Shaping a nanobody against a bacterial HEPN domain protein

A tryptophan stands out at the site we are looking at, the only aromatic side chain on a largely helical surface of leucines, small residues and scattered charges. It belongs to our target, a bacterial HEPN domain-containing protein.

Here is the target: MKEFAATEWQRALRTLASGSQLVDTDPDSAASRAYYAAFHALTALFALRGQTFSKHSALRGALHRELIKTGQWSADIGRSYDFLIDMRETGDYGGLISVSQNDAGMALAKAESIIEAVKQYCPEFA

And here is the starting nanobody: QVQLVESGGGLVQAGGSLRLSCAASGSTSSINTMGWYRQAPGKQRELVAAIFSGGGIVYADSVKGRFTLSRDNAKNTVYLQMNSLKPEDTAVYYCNVFARRSYWGQGTQVTVSS

The predicted pose of the binder on its target:
Amino acid sequence: MKEFAATEWQRALRTLASGSQLVDTDPDSAASRAYYAAFHALTALFALRGQTFSKHSALRGALHRELIKTGQWSADIGRSYDFLIDMRETGDYGGLISVSQNDAGMALAKAESIIEAVKQYCPEFA
Amino acid sequence: QVQLVESGGGLVQAGGSLRLSCAASGSTSSINTMGWYRQAPGKQRELVAAIFSGGGIVYADSVKGRFTLSRDNAKNTVYLQMNSLKPEDTAVYYCNVFARRSYWGQGTQVTVSS
């Protein structure tokens, strides 16, 4: 679990960097990367607590139930993750609806704030 | 509204060292990520190293242990210390800053002769 969590944490950081460099040229991909960066960071957090998930919705549920509704994290973090889900779905529409550069930039900023919250919560990642 | 000034680079023999620097100015309070990418002729641009506002650092596997990224927060400057350089490191190196938008430097050539 610790090795898996460390691997997922590094994947979160690499994915965030990948998205950040795409924001101007491919905002749809940047938004997708922002979502996956936050997803991998949260996966790393829950793996340190002995939890793994087979579905993305189960991870979202655990975030809200165990960290947001308990008051350990502000509701803004939960809203940020839900924003990322919405942006990933928009970017996955294959050109019918596209993510703006501004929304992709906001997605990446929100992903970084979630990653920061994970880092503060899990000193192992310092 | 972020301006980048890159310095460093040049020609060096294999096994040598170079230090790149990239200073950001302008609206720097919103900077989330600073780092370096490189592009060799005929290849796609690839991540070399990046540092995030919370202090996390990521390296490409090909440079781990040889390259060190550091940040001087007072100067909004990142440094890439490149040790044990190989001919495969030959590329144009670009500074990248993310602050809601992506900002790129003009690039600096690094050439490693065998």
């Amino acid at each position: 679990m610790k090795e898996f969590a460390a691997t997922e944490w590094q994947r979160a950081l690499r994915t965030l960097a990948s998205g950040s460099q795409l924001v101007d040229t491919d905002p749809d991909s940047a938004a997708s990367r922002a979502y996956y960066a936050a997803f991998h960071a949260l996966t790393a957090l829950f793996a340190l607590r002995g939890q793994t998930f087979s579905k993305h919705s189960a991870l979202r549920g655990a975030l809200h139930r165990e960290l947001i509704k308990t008051g350990q994290w502000s509701a803004d973090i939960g809203r940020s993750y839900d924003f990322l889900i919405d942006m990933r779905e928009t970017g996955d529409y294959g050109g019918l609806i596209s993510v703006s550069q501004n929304d992709a930039g906001m997605a990446l900023a929100k992903a970084e704030s979630i990653i920061e919250a994970v880092k503060q919560y899990c000193p192992e990642f310092a | 509204q972020v301006q980048l000034v890159e310095s460093g680079g040049g020609l060096v023999q294999a096994g040598g060292s170079l230090r790149l620097s990239c200073a950001a100015s302008g609206s720097t309070s919103s900077i989330n990520t600073m780092g370096w990418y490189r592009q060799a002729p005929g290849k796609q641009r690839e991540l070399v190293a990046a540092i995030f506002s919370g202090g996390g650092i990521v390296y490409a596997d090909s440079v781990k242990g040889r390259f060190t990224l550091s940040r001087d927060n007072a100067k909004n400057t990142v440094y890439l210390q490149m040790n044990s350089l190989k001919p495969e490191d030959t590329a144009v190196y670009y500074c990248n800053v993310f602050a809601r938008r992506s900002y790129w430097g003009q690039g600096t050539q690094v050439t490693v002769s065998s």

We number each chain sequentially, without an antibody numbering scheme. Every structure here is computed, and every statement about binding comes from a prediction for the interface, never from a measurement. We begin without a reliable pose and compare each mutant with the best design so far.

Our first mutant, V58Y/F98R, is predicted to be deleterious. It enlarges a side chain in the binder's CDR2 and swaps a CDR3 ring for a positive charge. With no trustworthy pose before or after, contacts cannot tell us why.

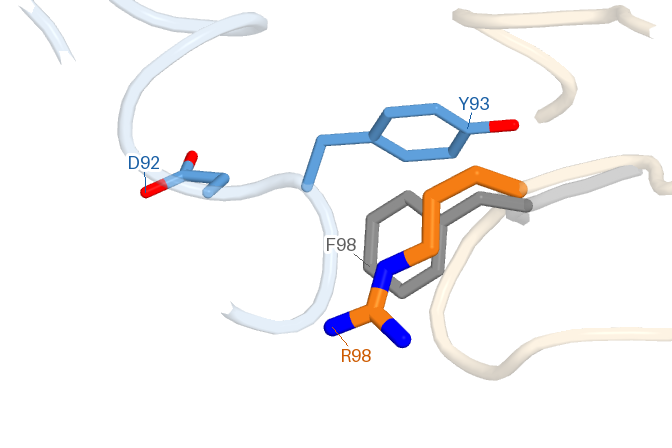
F98R near target D92 and Y93, with the old binder overlaid on the new pose, the old side chain gray, the new one orange and target residues blue. Here and below, any dashes link polar atoms that lie close in one sampled model; a bond that most other predictions lack is treated as absent in the text.

With G56Y/V58L, computed binding goes down. Both mutations add bulk to CDR2, but the binder's placement remains uncertain, so we keep the starting sequence.

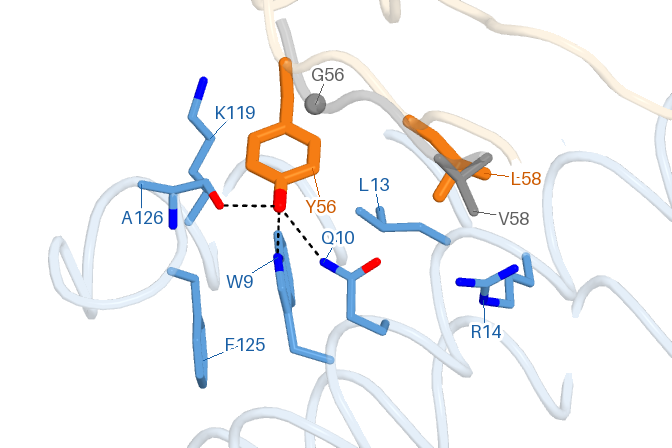
G56Y/V58L near target W9, L13, R14 and K119.

T33S/R100Q is expected to help. A credible pose emerges, with binder S33 in CDR1 grazing target S20 and binder Q100 in CDR3 resting against target G105. Glycine leaves room for a close approach, which may suit a shorter, neutral side chain, though we cannot divide the credit between the mutations. Both go into the best design so far.

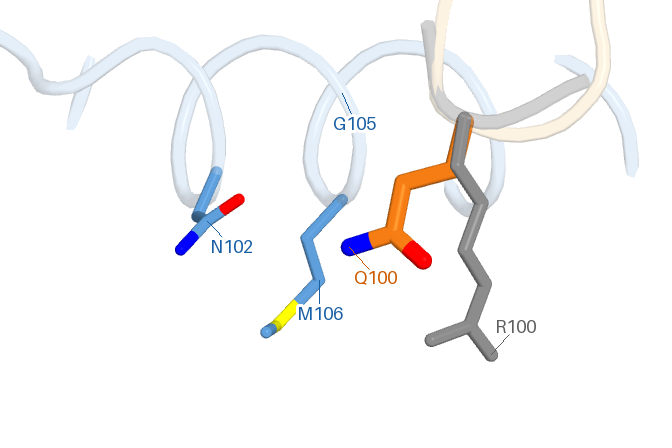
R100Q beside target N102, G105 and M106.

Next comes G54Y/G56Q, which is predicted to be beneficial. The two CDR2 glycines only brushed the target, 54 near E112, E116 and K119, and 56 near L13, K119 and A126. Now binder Y54 lies against target E112 and E116. Binder Q56 packs against target W9 and L13 and hydrogen-bonds to K119 and the backbone of A126. Elsewhere, binder R45 gains a hydrogen bond to target Q21, while binder F52 slips off target A17. The new side chains probably fill space the glycines left empty, and we carry both forward.

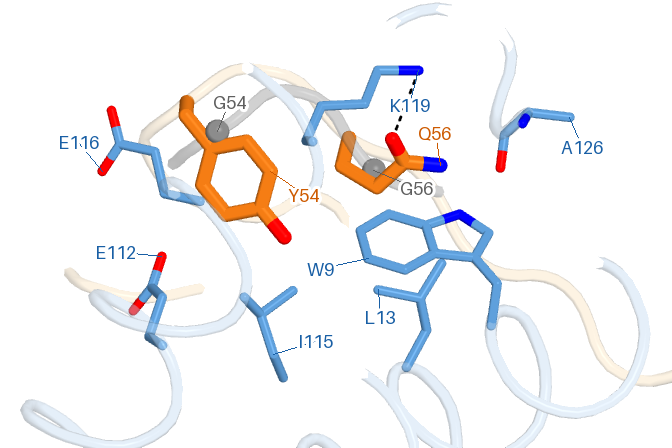
G54Y/G56Q among target W9, L13, E112, E116, K119 and A126.

Computed binding falls sharply with Y59E/F98Y. Binder Y59, in CDR2, used its backbone to hydrogen-bond to target R14, and binder F98 nestled against target S20, V23, G105 and L108. The mutant has no dependable pose. An added hydroxyl might fit poorly in that partly greasy patch, but the new glutamate could equally be responsible.

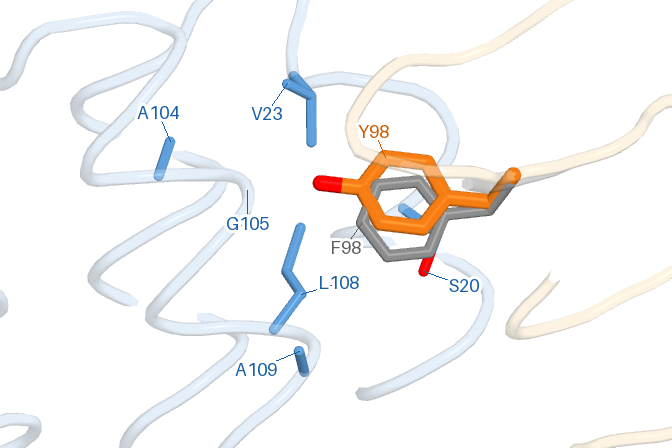
F98Y overlaid on the earlier pose, near target S20, V23, G105 and L108.

Y59E/F98R is expected to hurt badly, and again the pose dissolves. Arginine would bring a charge to the patch that binder F98 covered. Yet this mutant shares Y59E with the previous one, so that mutation alone could account for both results.

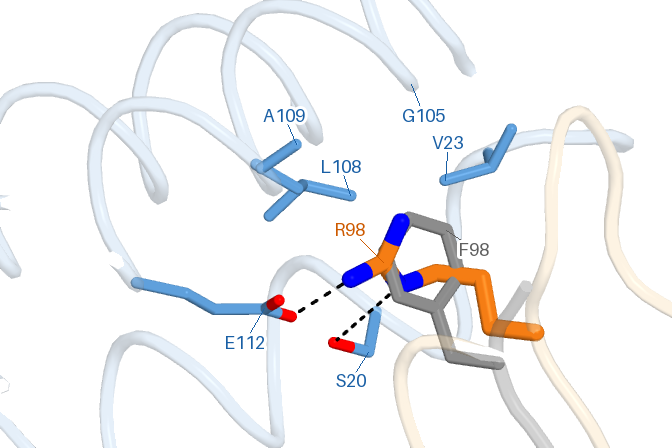
F98R near target S20, V23, G105 and L108.

For N96G/S102A, both in CDR3, computed binding goes up. Binder position 96 has no consistent target contact either way. Binder S102 hydrogen-bonded to the backbone of target S20, whereas A102 uses its own backbone to bond to target D24. Meanwhile binder N32 loses its hydrogen bond to target E112, and binder F98 leaves target G105. Smaller residues may let the loop settle differently, though the contacts alone do not explain the gain. Both mutations join the best design so far.

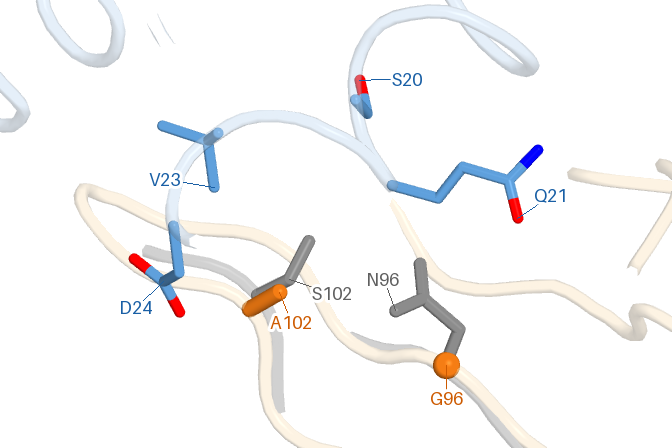
N96G/S102A with target S20, Q21, V23 and D24.

F52L/R101I is predicted to be strongly deleterious. In CDR2, binder F52 covered target L13, L16, A17 and E112, a mostly nonpolar surface well suited to a flat ring. In CDR3, binder R101 lay against target D24 and formed a salt bridge with it. The mutant gives up both ring and charge and cannot be placed reliably. Either change could matter.

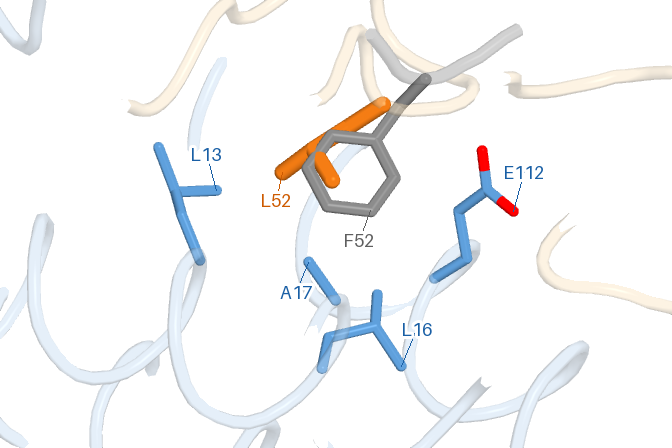
F52L overlaid on the earlier pose, near target L13, L16, A17 and E112.

With F52W/Y59L, computed binding drops steeply, and no convincing pose remains. Tryptophan keeps an aromatic ring at binder position 52 but may be too large for the space phenylalanine occupies. Binder Y59 by now only skims target R14, though it could also be supporting the nanobody's own structure.

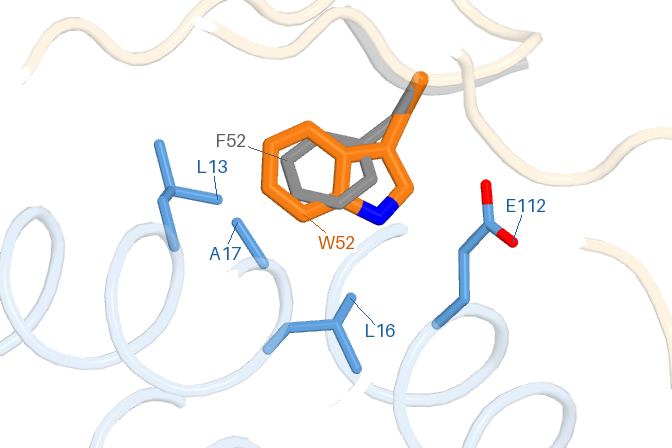
F52W against target L13, L16, A17 and E112.

Y54D/Y59F is expected to hurt a great deal. Binder D54 trades the tyrosine's packing on target E112 and E116 for a salt bridge to target K119, while F59 skims target R14 as before. New hydrogen bonds link binder N32, R45 and Q56 to target E112, Q21 and W9, respectively. But binder L47 comes off target R14, binder F52 comes off target E112, and binder S53 loses its backbone bond to that glutamate. Added polar contacts apparently fail to repay lost packing, and an aspartate near two glutamates may also be repelled.

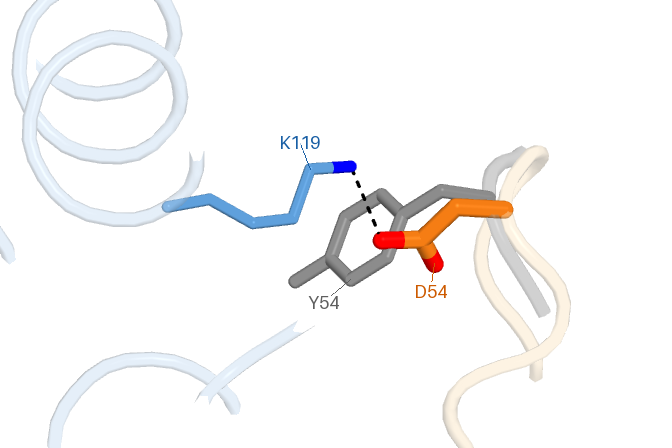
Y54D and target K119, with the old binder overlaid on the new pose.

The prediction for Q56R/R101K is strongly deleterious, with the pose left unresolved. Binder Q56 had fitted against target W9 and L13 and bonded to the backbone of A126. Arginine is longer and would bring a positive charge near target K119. Lysine at binder position 101 could in principle still pair with target D24, so suspicion leans toward Q56R, without proof.

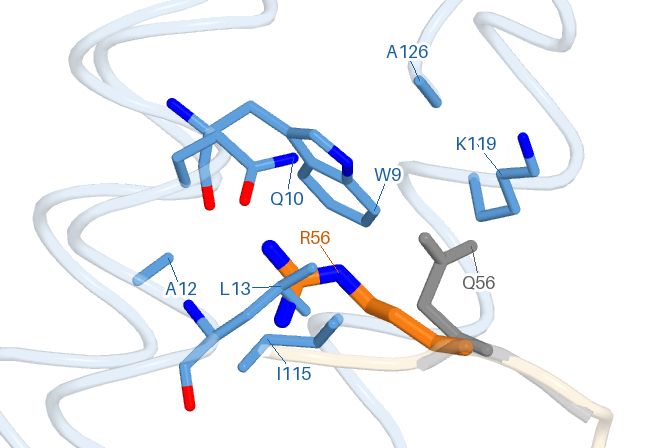
Q56R overlaid on the earlier pose, near target W9, L13, K119 and A126.

F52R/F98R sends computed binding far down. Two binder rings go at once, one from the patch around target L13 and A17, the other from target S20 and Q21. No firm pose survives, plausibly because burying charges costs much more than burying phenylalanines.

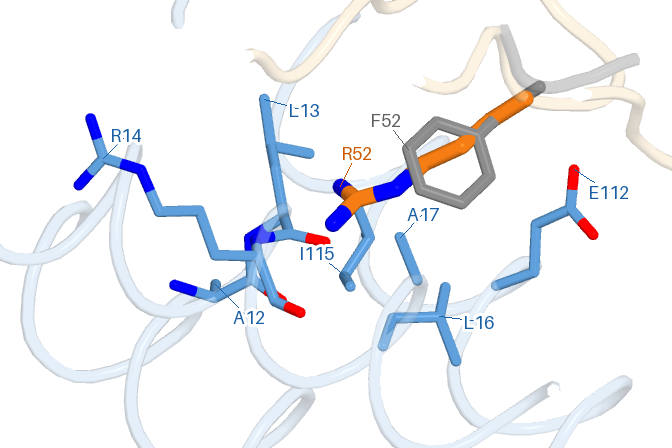
F52R overlaid on the earlier pose, near target L13, L16, A17 and E112.

Y54F/R101P is predicted to be neutral. Binder F54 stays on target E116 and shifts from E112 to I115. Binder P101 gives up the salt bridge to target D24 and merely brushes V23. Binder S53 loses its hydrogen bonds to target E112 while binder S33 gains one, binder F98 reaches target A17, and binder Q56 leaves target L13. So both the tyrosine's hydroxyl and the salt bridge look dispensable, at least in this combination. The best design so far stands.

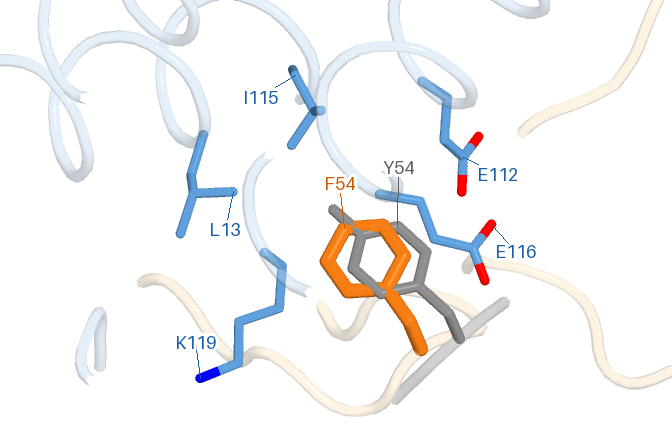
Y54F beside target E112, I115 and E116.

F52W/S53R is expected to hurt severely. Binder S53, in CDR2, held target E112 through both backbone and side chain. Arginine might seem a natural partner for glutamate, but it cannot copy that short-range geometry. The pose becomes uncertain, as in the other mutant with tryptophan at binder position 52, so we cannot single out the arginine.

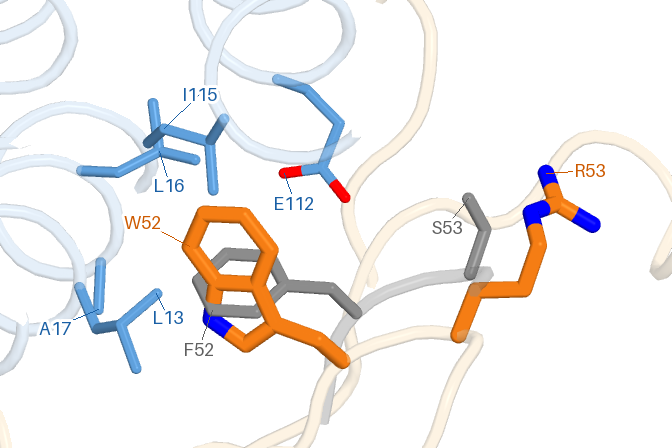
F52W/S53R near target L13, L16, A17 and E112.

For Y54H/R101I, computed binding is much lower, and the binder has no settled placement. Histidine offers target E112 and E116 a smaller, more polar ring, while isoleucine cannot pair with target D24. Since proline was tolerated at binder position 101, lost charge alone seems an unlikely explanation. The histidine or isoleucine's branched shape could be responsible.

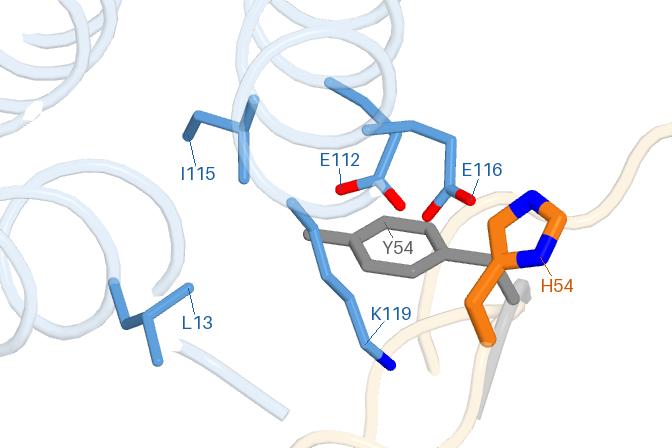
Y54H near target E112, I115 and E116.

V58L/Y59V is predicted to be highly deleterious. Binder L58 packs against target L13 and R14 just as valine did. Binder V59 loses the tyrosine's light touch on target R14, and binder L47 also parts from that arginine. These changes look small for such a drop. Perhaps the ring at 59 helps organize this face of the binder.

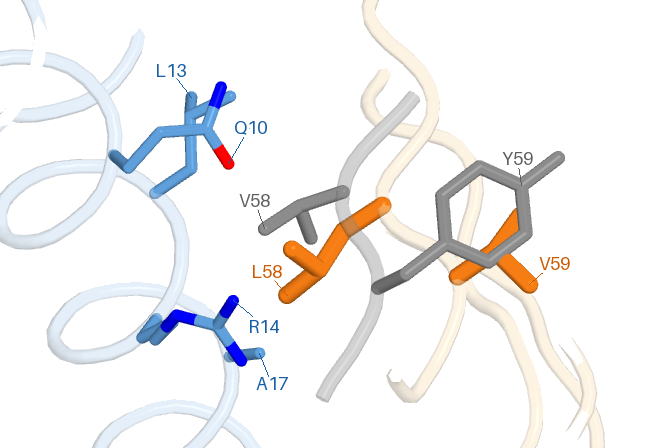
V58L/Y59V beside target Q10, L13, R14 and A17.

Y59F/R101H leaves computed binding about the same. Binder F59 still grazes target R14. Binder H101 stays against target D24, with a hydrogen bond replacing the salt bridge, and binder Q100 gains a hydrogen bond to target N102. We keep neither mutation, but seeing Y59F tolerated points to the aspartate as the likelier cause of the drop with Y54D/Y59F.

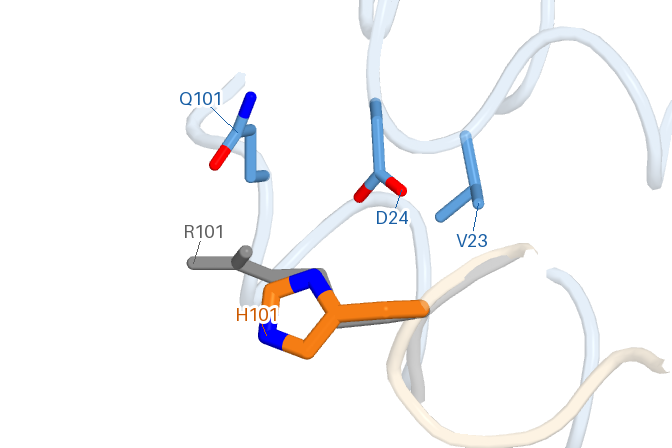
R101H beside target V23, D24 and Q101.

The best design overall therefore carries T33S/G54Y/G56Q/N96G/R100Q/S102A. It has a confidently modelled interface, and its predicted binding is far better than at the start.

Here is its sequence: QVQLVESGGGLVQAGGSLRLSCAASGSTSSINSMGWYRQAPGKQRELVAAIFSYGQIVYADSVKGRFTLSRDNAKNTVYLQMNSLKPEDTAVYYCGVFAQRAYWGQGTQVTVSS

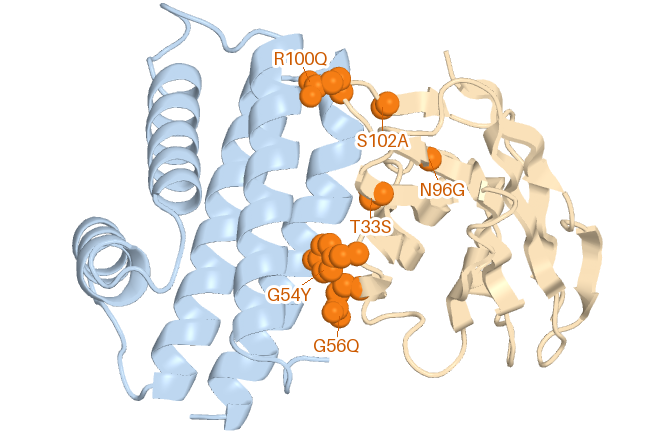
The final complex, with the target pale blue, the binder pale orange and the side chains that differ from the start as orange spheres.

So what does this target want? The predictions favor a CDR2 that covers its helical surface closely. That means phenylalanine at binder position 52 over target L13, L16 and A17, a small hydrogen-bonding serine at 53 for target E112, and tyrosine or phenylalanine at 54 against target E116. Glutamine at binder 56 reaches target W9 and the backbone of A126, valine at 58 rests on target L13 and R14, and 59 appears to need an aromatic ring.

In CDR3, they favor phenylalanine at binder 98 against target S20 and Q21, glutamine at 100 over target G105, and alanine at 102 with its backbone bonded to target D24. Binder position 101 is more forgiving, accepting arginine, histidine or proline in the combinations tried. The framework contributes too: binder Y37, R45 and W104 gather around target Q21, while binder L47 packs against target R14 and binder D61 forms a salt bridge with it.

The predictions argue against resizing binder F52, putting charges in place of the rings at 52, 54, 59 or 98, and introducing arginine at 53 or 56. Because the mutations came in pairs, each of those warnings is an inference, but together they favor keeping close packing over trading it for a new charge pair.